The nanobody studied here covers a mostly helical surface of ribonuclease VapC from Chloroflexota, where a hydrophobic patch lies among charged and polar side chains. The structures and effects that follow come from a structural model, so they are plausible predictions that no experiment has checked.

Target sequence: MNEVILDTDILSEVLKGKDKAVYEQATAYQTAVGHLTTTTITLMEIVFGLQRRQQQEALTAVLRFVKQGKLIALPFDNRCAILAGELYAKLEGTGQRIGQANTMIAATAVVYQLPLITGNQRHYQRIAGQGYNLTMSNWRES

Starting nanobody: EVQLVESGGGLVQAGGSLRLSCVASGIIIRDSAMAWYRQPPGNERDWVATILSVLTTEADSVKGRFTVSRDNAKNTLYLQMNSLEPEDTATYYCWDDKNKIWGQGTLVTVSS

Predicted complex (target, then binder):
């Protein structure tokens, strides 16, 4: 099973454990790959959500997963920043903005050449429509 | 009624193994961060291990010796304890973070 990037909505649902289809996909994936992969943008959003909800055990666990390499957050480096800037300008120019965080996540997925697992396929299709190689699927579909 | 019930504790020789169980009723453990804590005699309750969704983490003092897991079909949390040391002697408690509920504990005594 090849590595994939979990978008914020999917990783949040994996951690909540309420969607059976998402949980079963995450279980099979983690068993085969040995870790979960996301972006530093998504990590920020997860930490914000857990902090706001005062879910201290979950927050502490997430921080430990990152430290131990069980949750890998791909860095938003210079290549990602340059591509995100290009995408943001192109999407604005065609009236197809998807938000800054989503644009940064998409740029990371394109740079690392990994599929993005997301429930927001409509937003990210706008990136693929600009000619960038962005593969998507959704674990919510069961 | 919401309840966490630990079992599997007892007396074991150093180097031995035990498997603790925590059976939950009235709640579903799949959607919570579930943890094991332990309280050595005369000491504070210390964190041992946590399972959140499909990932686990363990305290440095037990890493490689203890493994937390759960069986969602049985609504049961487990702690597999290997290579036990006298310092592992404690009452072990199950914790459900979503519902803020402790179990009553199960005593583990490791003799030299």
């Amino acid at each position: 099973m090849n590595e994939v990037i979990l978008d914020t909505d999917i990783l949040s649902e994996v951690l909540k454990g309420k969607d059976k289809a998402v949980y079963e996909q995450a279980t099979a994936y983690q068993t085969a790959v040995g870790h979960l992969t996301t972006t530093t943008i998504t990590l920020m959003e997860i930490v914000f959500g857990l902090q706001r909800r005062q879910q201290q055990e979950a927050l502490t666990a997430v921080l430990r997963f990152v430290k131990q390499g069980k949750l890998i957050a791909l860095p938003f480096d210079n290549r990602c920043a340059i591509l995100a800037g290009e995408l943001y300008a192109k999407l604005e120019g065609t009236g197809q903005r998807i938000g800054q965080a989503n644009t940064m996540i998409a740029a990371t997925a394109v740079v690392y050449q990994l599929p993005l697992i997301t429930g927001n396929q409509r937003h990210y299709q706008r990136i693929a429509g600009q000619g960038y190689n962005l593969t998507m699927s959704n674990w919510r579909e069961s | 009624e919401v309840q966490l019930v630990e079992s599997g504790g007892g007396l074991v020789q150093a180097g031995g193994s035990l498997r603790l169980s925590c059976v939950a009723s009235g709640i579903i453990i799949r959607d919570s961060a579930m943890a094991w804590y332990r309280q050595p005699p005369g000491n504070e309750r210390d964190w041992v291990a946590t399972i959140l969704s499909v990932l686990t983490t363990e305290a440095d003092s037990v890493k490689g010796r203890f493994t937390v897991s759960r069986d969602n079909a049985k609504n049961t949390l487990y702690l597999q304890m290997n290579s036990l040391e006298p310092e592992d002697t404690a009452t072990y408690y199950c914790w459900d973070d979503k519902n803020k509920i402790w179990g009553q504990g199960t005593l583990v005594t490791v003799s030299s």

Residues are numbered sequentially along each chain, not by an antibody scheme. Every change is made in the binder, and each candidate is built from and compared with the incumbent, the best design so far.

Binder Ser53, in CDR2, hydrogen-bonds to the backbones of target Val14 and Tyr23 and packs against Val14 and Leu15. How does Ser53Leu fare? It ranks far worse. The model cannot place the binder with confidence, perhaps because leucine is too bulky for this spot.

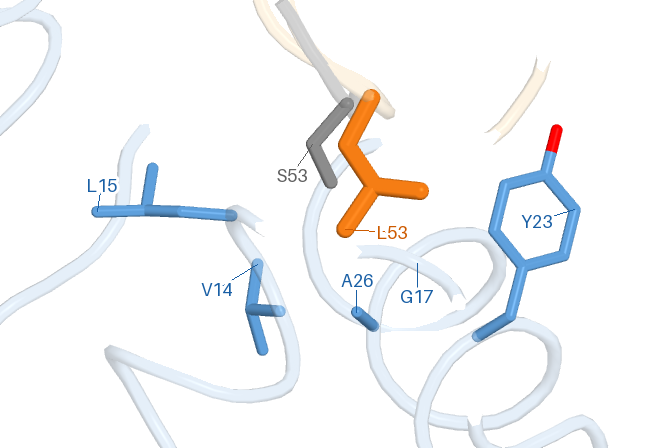
Ser53Leu beside target Val14, Leu15 and Tyr23, with the old side chain gray, the new one orange and target residues blue. Only one of the repeated predictions is pictured each time, with dashes for its possible hydrogen bonds; the text counts only contacts that most of the models share.

What does Glu58Tyr do, given that this CDR2 glutamate forms a salt bridge with target Lys70? Predicted affinity is lower. The tyrosine only grazes target Gln68, and binder Leu52 and Thr57 lose touch with target Ala61. In this setting the ring seems to offer little in exchange.

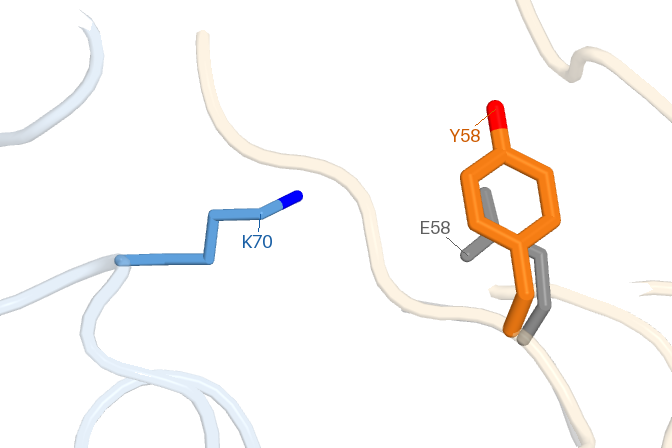
Glu58Tyr with target Lys70.

Binder Ala35, in CDR1, just brushes target Glu57. What comes of Ala35Gly? The ranking is about the same. Glycine makes no lasting contact and a few neighboring contacts fade, suggesting that these count for little.

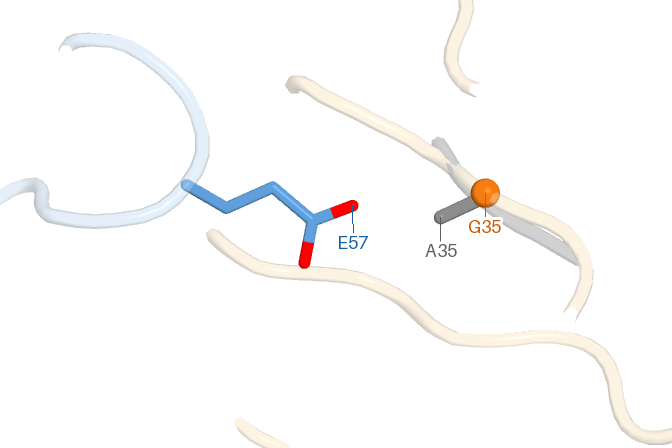
Ala35Gly with target Glu57.

Also in CDR1, Asp31 only skims target Lys16 and Lys18. How does Asp31Glu compare? It ranks better and becomes the incumbent. Glutamate packs against Lys18, probably because its extra methylene brings the acidic side chain within reach of the lysine, although no salt bridge appears.

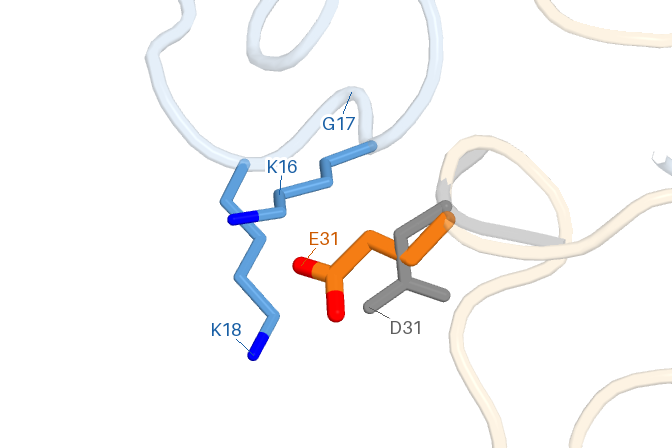
Asp31Glu with target Lys16, Gly17 and Lys18.

Binder Leu55, in CDR2, rests against target Gln30, Leu36, Phe65 and Lys70. What happens with Leu55Pro? Predicted affinity is far lower, and no reliable binding arrangement emerges. Proline likely gives up leucine's hydrophobic reach while also constraining the loop's backbone.

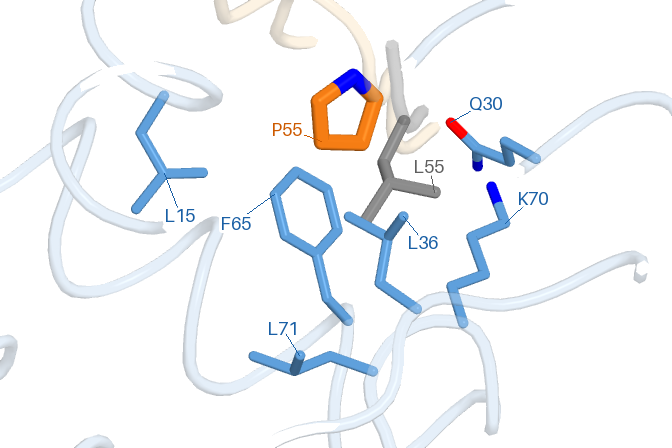
Leu55Pro with target Gln30, Leu36, Phe65 and Lys70.

In the incumbent, Ala35 packs against target Glu57, while Ser53 bonds to the backbone of target Val14 and touches Leu15. What about Ala35Thr together with Ser53Thr? The candidate ranks about level and is set aside. Thr53 preserves serine's contacts, while Thr35 only grazes Glu57 and binder Thr50 loses its hold on that residue. A small hydroxyl side chain appears acceptable at 53, though the two effects cannot be separated.

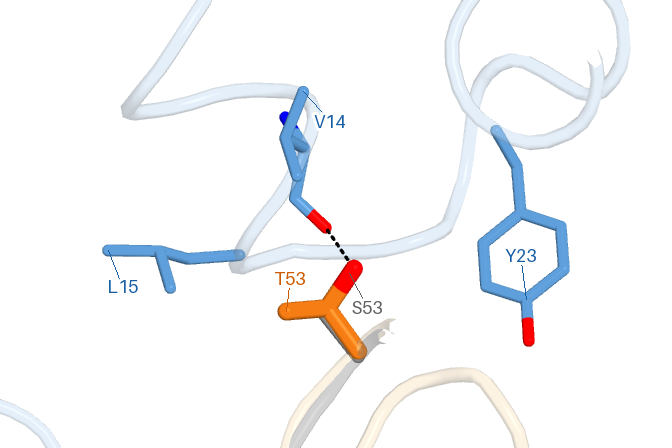
Ser53Thr with target Val14, Leu15 and Tyr23.

With Glu31 in place, and Ser53 still against target Val14 and Leu15, how does Ser53Leu do? Again it ranks far worse. Leucine touches target Val14, Gly17 and Tyr23 but lacks the hydrogen bond, and binder Leu52, Val54 and Leu55 each lose a contact. Its bulk probably pushes the loop out of position.

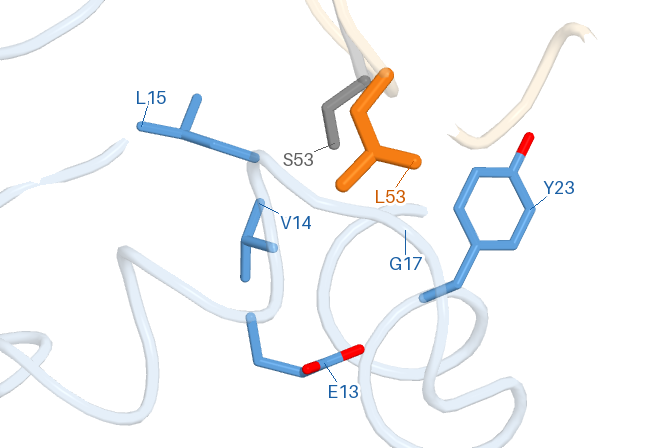
Ser53Leu with target Val14, Leu15, Gly17 and Tyr23.

In CDR2, binder Thr57 packs against target Ala61, Arg64 and Phe65 and hydrogen-bonds to Gln68, while binder Glu58 now only brushes target Gln68 and Lys70. What follows from Thr57Ala plus Glu58Tyr? Predicted affinity rises, and both changes are carried forward. Ala57 keeps the Phe65 contact, the backbone of Tyr58 bonds to Gln68, and binder Val54 reaches target Leu36. Since Glu58Tyr alone ranked worse earlier, the smaller neighbor may let the loop settle differently.

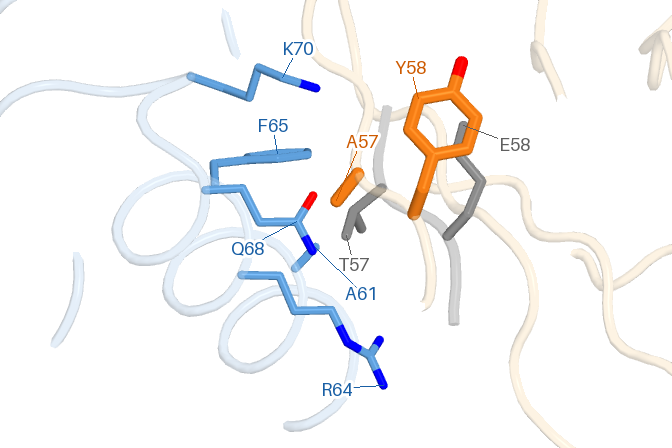
Thr57Ala and Glu58Tyr with target Ala61, Arg64, Phe65, Gln68 and Lys70.

Binder Ala57 now touches target Phe65. What does Ala57Thr do when Tyr58 stays? It ranks far worse. Threonine regains target Arg64 and Gln68, but the Tyr58 backbone bond, the Val54 contact with target Leu36 and binder Asn72's bond to target Tyr23 all disappear. Alanine therefore matters alongside Tyr58, probably by leaving room for that backbone to approach Gln68.

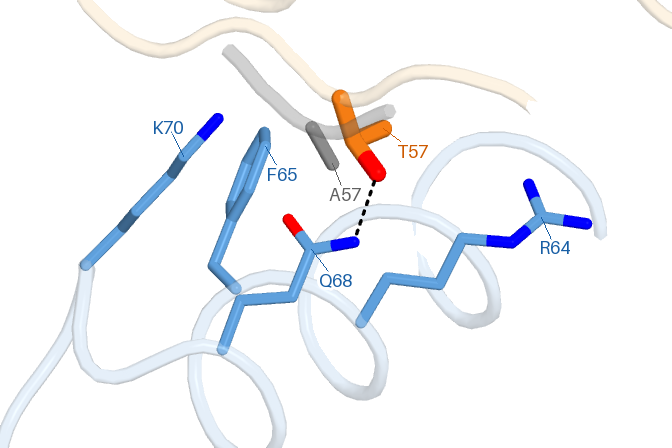
Ala57Thr with target Arg64, Phe65, Gln68 and Lys70.

Binder Leu55 lies against target Leu36, Phe65 and Lys70. How does the isomer swap Leu55Ile turn out? Predicted affinity falls. Isoleucine touches the same three residues, but binder Val54 loses target Leu36. Branching closer to the backbone may suit this part of the loop less well.

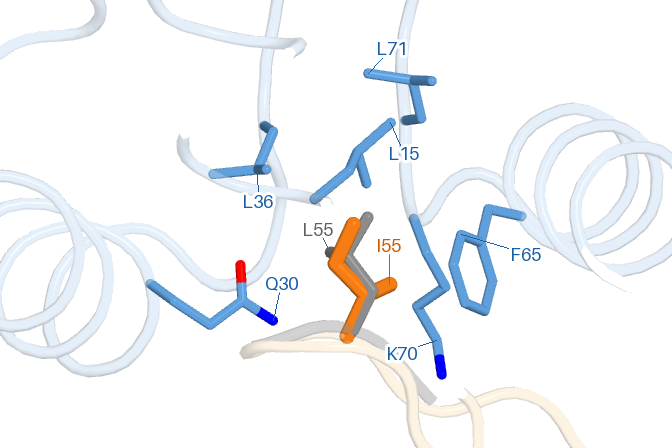
Leu55Ile with target Leu36, Phe65 and Lys70.

Ala33, in CDR1, has no consistent target contact at this stage. What is the effect of Ala33Leu? The candidate ranks better and takes over as incumbent. Leucine packs against target Glu57 and Ala58, and binder Thr56 gains a hydrogen bond to target Lys70. The longer hydrophobic side chain likely fills a gap beside the helix.

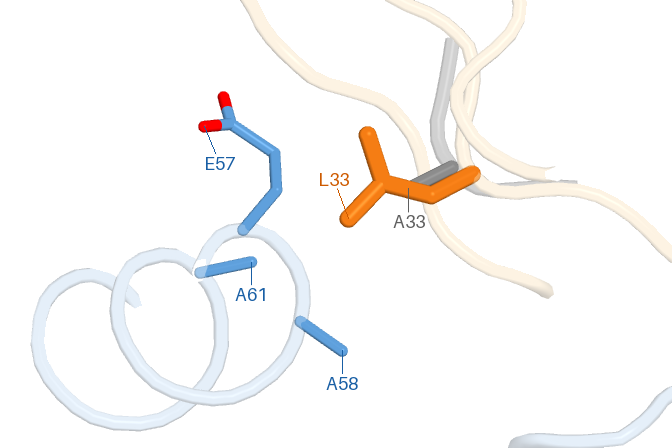
Ala33Leu with target Glu57, Ala58 and Ala61.

Binder Thr50, in CDR2, makes only glancing contact with target Ala61 and Arg64. Where does Thr50Asp rank? It comes out about even, so the incumbent stays. Aspartate forms a salt bridge with Arg64, and binder Lys100 forms another with target Glu57. The cost of stripping water from these charges may cancel the benefit of pairing them.

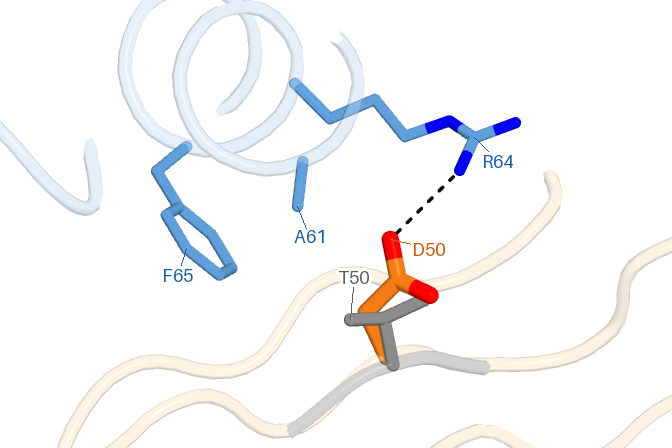
Thr50Asp with target Ala61, Arg64 and Phe65.

Ser53 retains its bond to the backbone of target Val14 and its packing against Val14 and Leu15. What does Ser53Met bring? It ranks worse. Methionine spreads across target Val14, Leu15, Gly17 and Tyr23, but the bond is gone, and binder Val54 and Arg70 lose contact with Tyr23. Its flexibility may explain why it costs less than leucine.

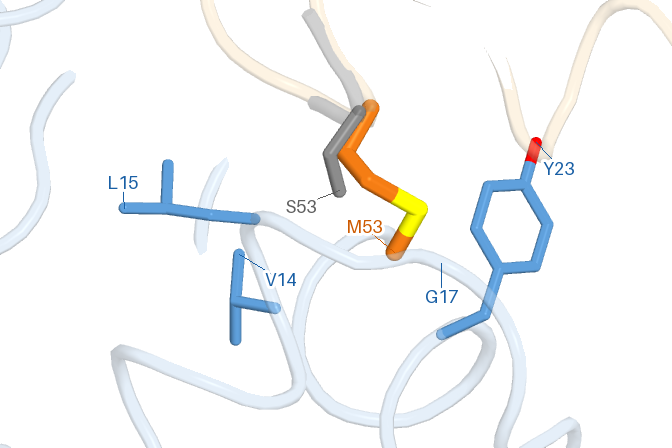
Ser53Met with target Val14, Leu15, Gly17 and Tyr23.

Ser32, in CDR1, has no stable target contact, while Ser53 sits against target Val14 and Leu15. How do Ser32Thr and Ser53Gly fare together? Predicted affinity hardly moves, and neither is kept. Thr32 also lacks steady contacts, and Gly53 only skims target Val14, Leu15 and Tyr23. Unless the two changes offset each other, small size seems to matter more at 53 than the hydrogen bond.

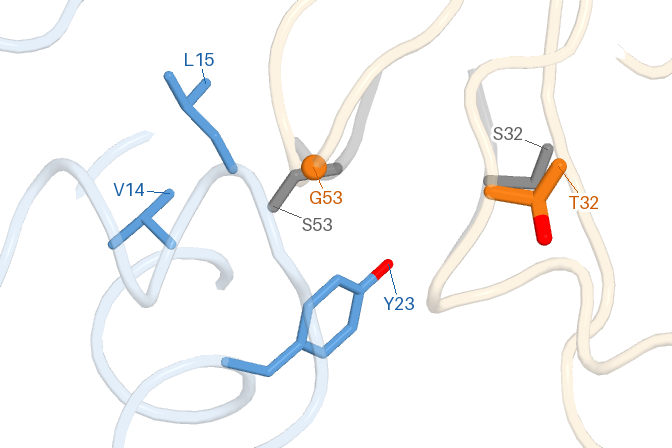
Ser53Gly and Ser32Thr with target Val14, Leu15 and Tyr23.

Thr56, in CDR2, hydrogen-bonds to target Lys70 through both backbone and side chain. What results from Thr56Met? The ranking is essentially unchanged. Methionine keeps only the backbone bond, which suggests that the hydroxyl adds little.

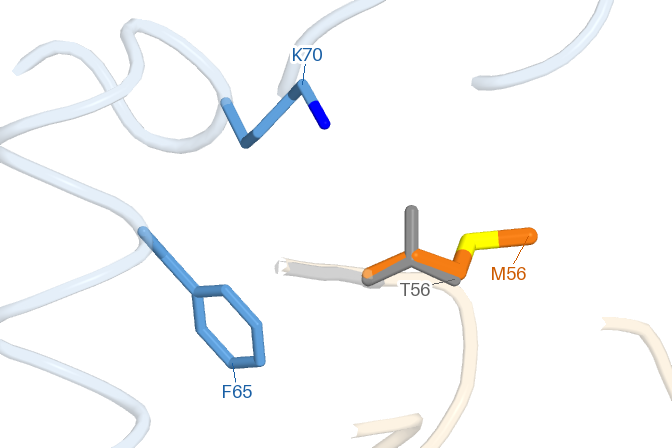
Thr56Met with target Phe65 and Lys70.

Leu52, in CDR2, packs against target Leu15 and Phe65. How does Leu52Met measure up? Predicted affinity is similar, and the incumbent stands. Methionine covers the same pair, although binder Ser53 and Val54 each lose a packing contact. Either hydrophobic side chain seems to serve.

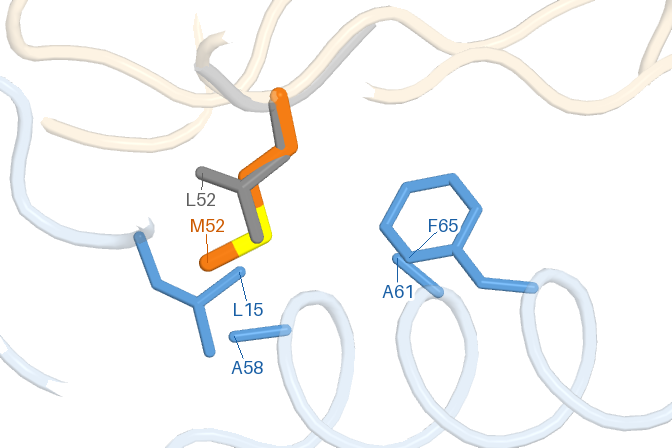
Leu52Met with target Leu15, Ala58, Ala61 and Phe65.

The best design overall carries Asp31Glu, Ala33Leu, Thr57Ala and Glu58Tyr. It ranks far better than the start, and its interface is predicted with confidence.

Final nanobody: EVQLVESGGGLVQAGGSLRLSCVASGIIIRESLMAWYRQPPGNERDWVATILSVLTAYADSVKGRFTVSRDNAKNTLYLQMNSLEPEDTATYYCWDDKNKIWGQGTLVTVSS

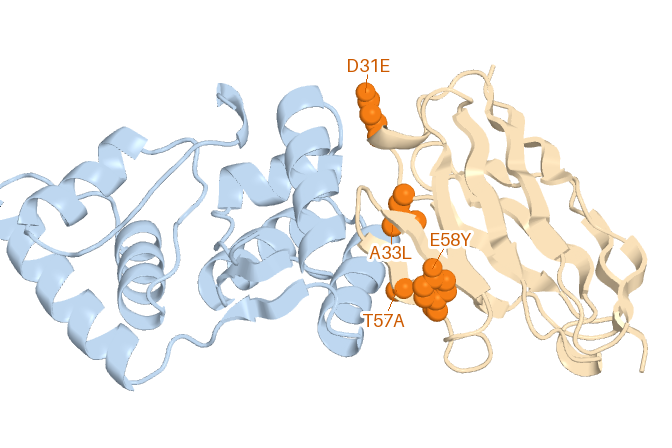
The final complex, with the target pale blue, the binder pale orange and side chains that differ from the start shown as orange spheres.

What does this target want from a binder? The predictions favor an interface carried by CDR2, with hydrophobic side chains at binder positions 52, 54 and 55 covering target Leu15, Tyr23, Leu36 and Phe65. Leucine or methionine works at 52, and leucine does best of those tried at 55. Position 53 should stay small beside target Val14. Alanine at 57 suits tyrosine at 58, and the backbones at 56 and 58 bond to target Lys70 and Gln68, respectively.

In CDR1, the predictions favor glutamate at 31 against target Lys18 and leucine at 33 against target Glu57 and Ala58. Binder Arg30, Tyr37, Trp47, Arg70, Asn72 and Asp97 also meet the target but were never varied. The choices to avoid are bulk at 53, proline or isoleucine at 55, and threonine at 57 next to Tyr58. Extra salt bridges alone do not guarantee higher predicted affinity.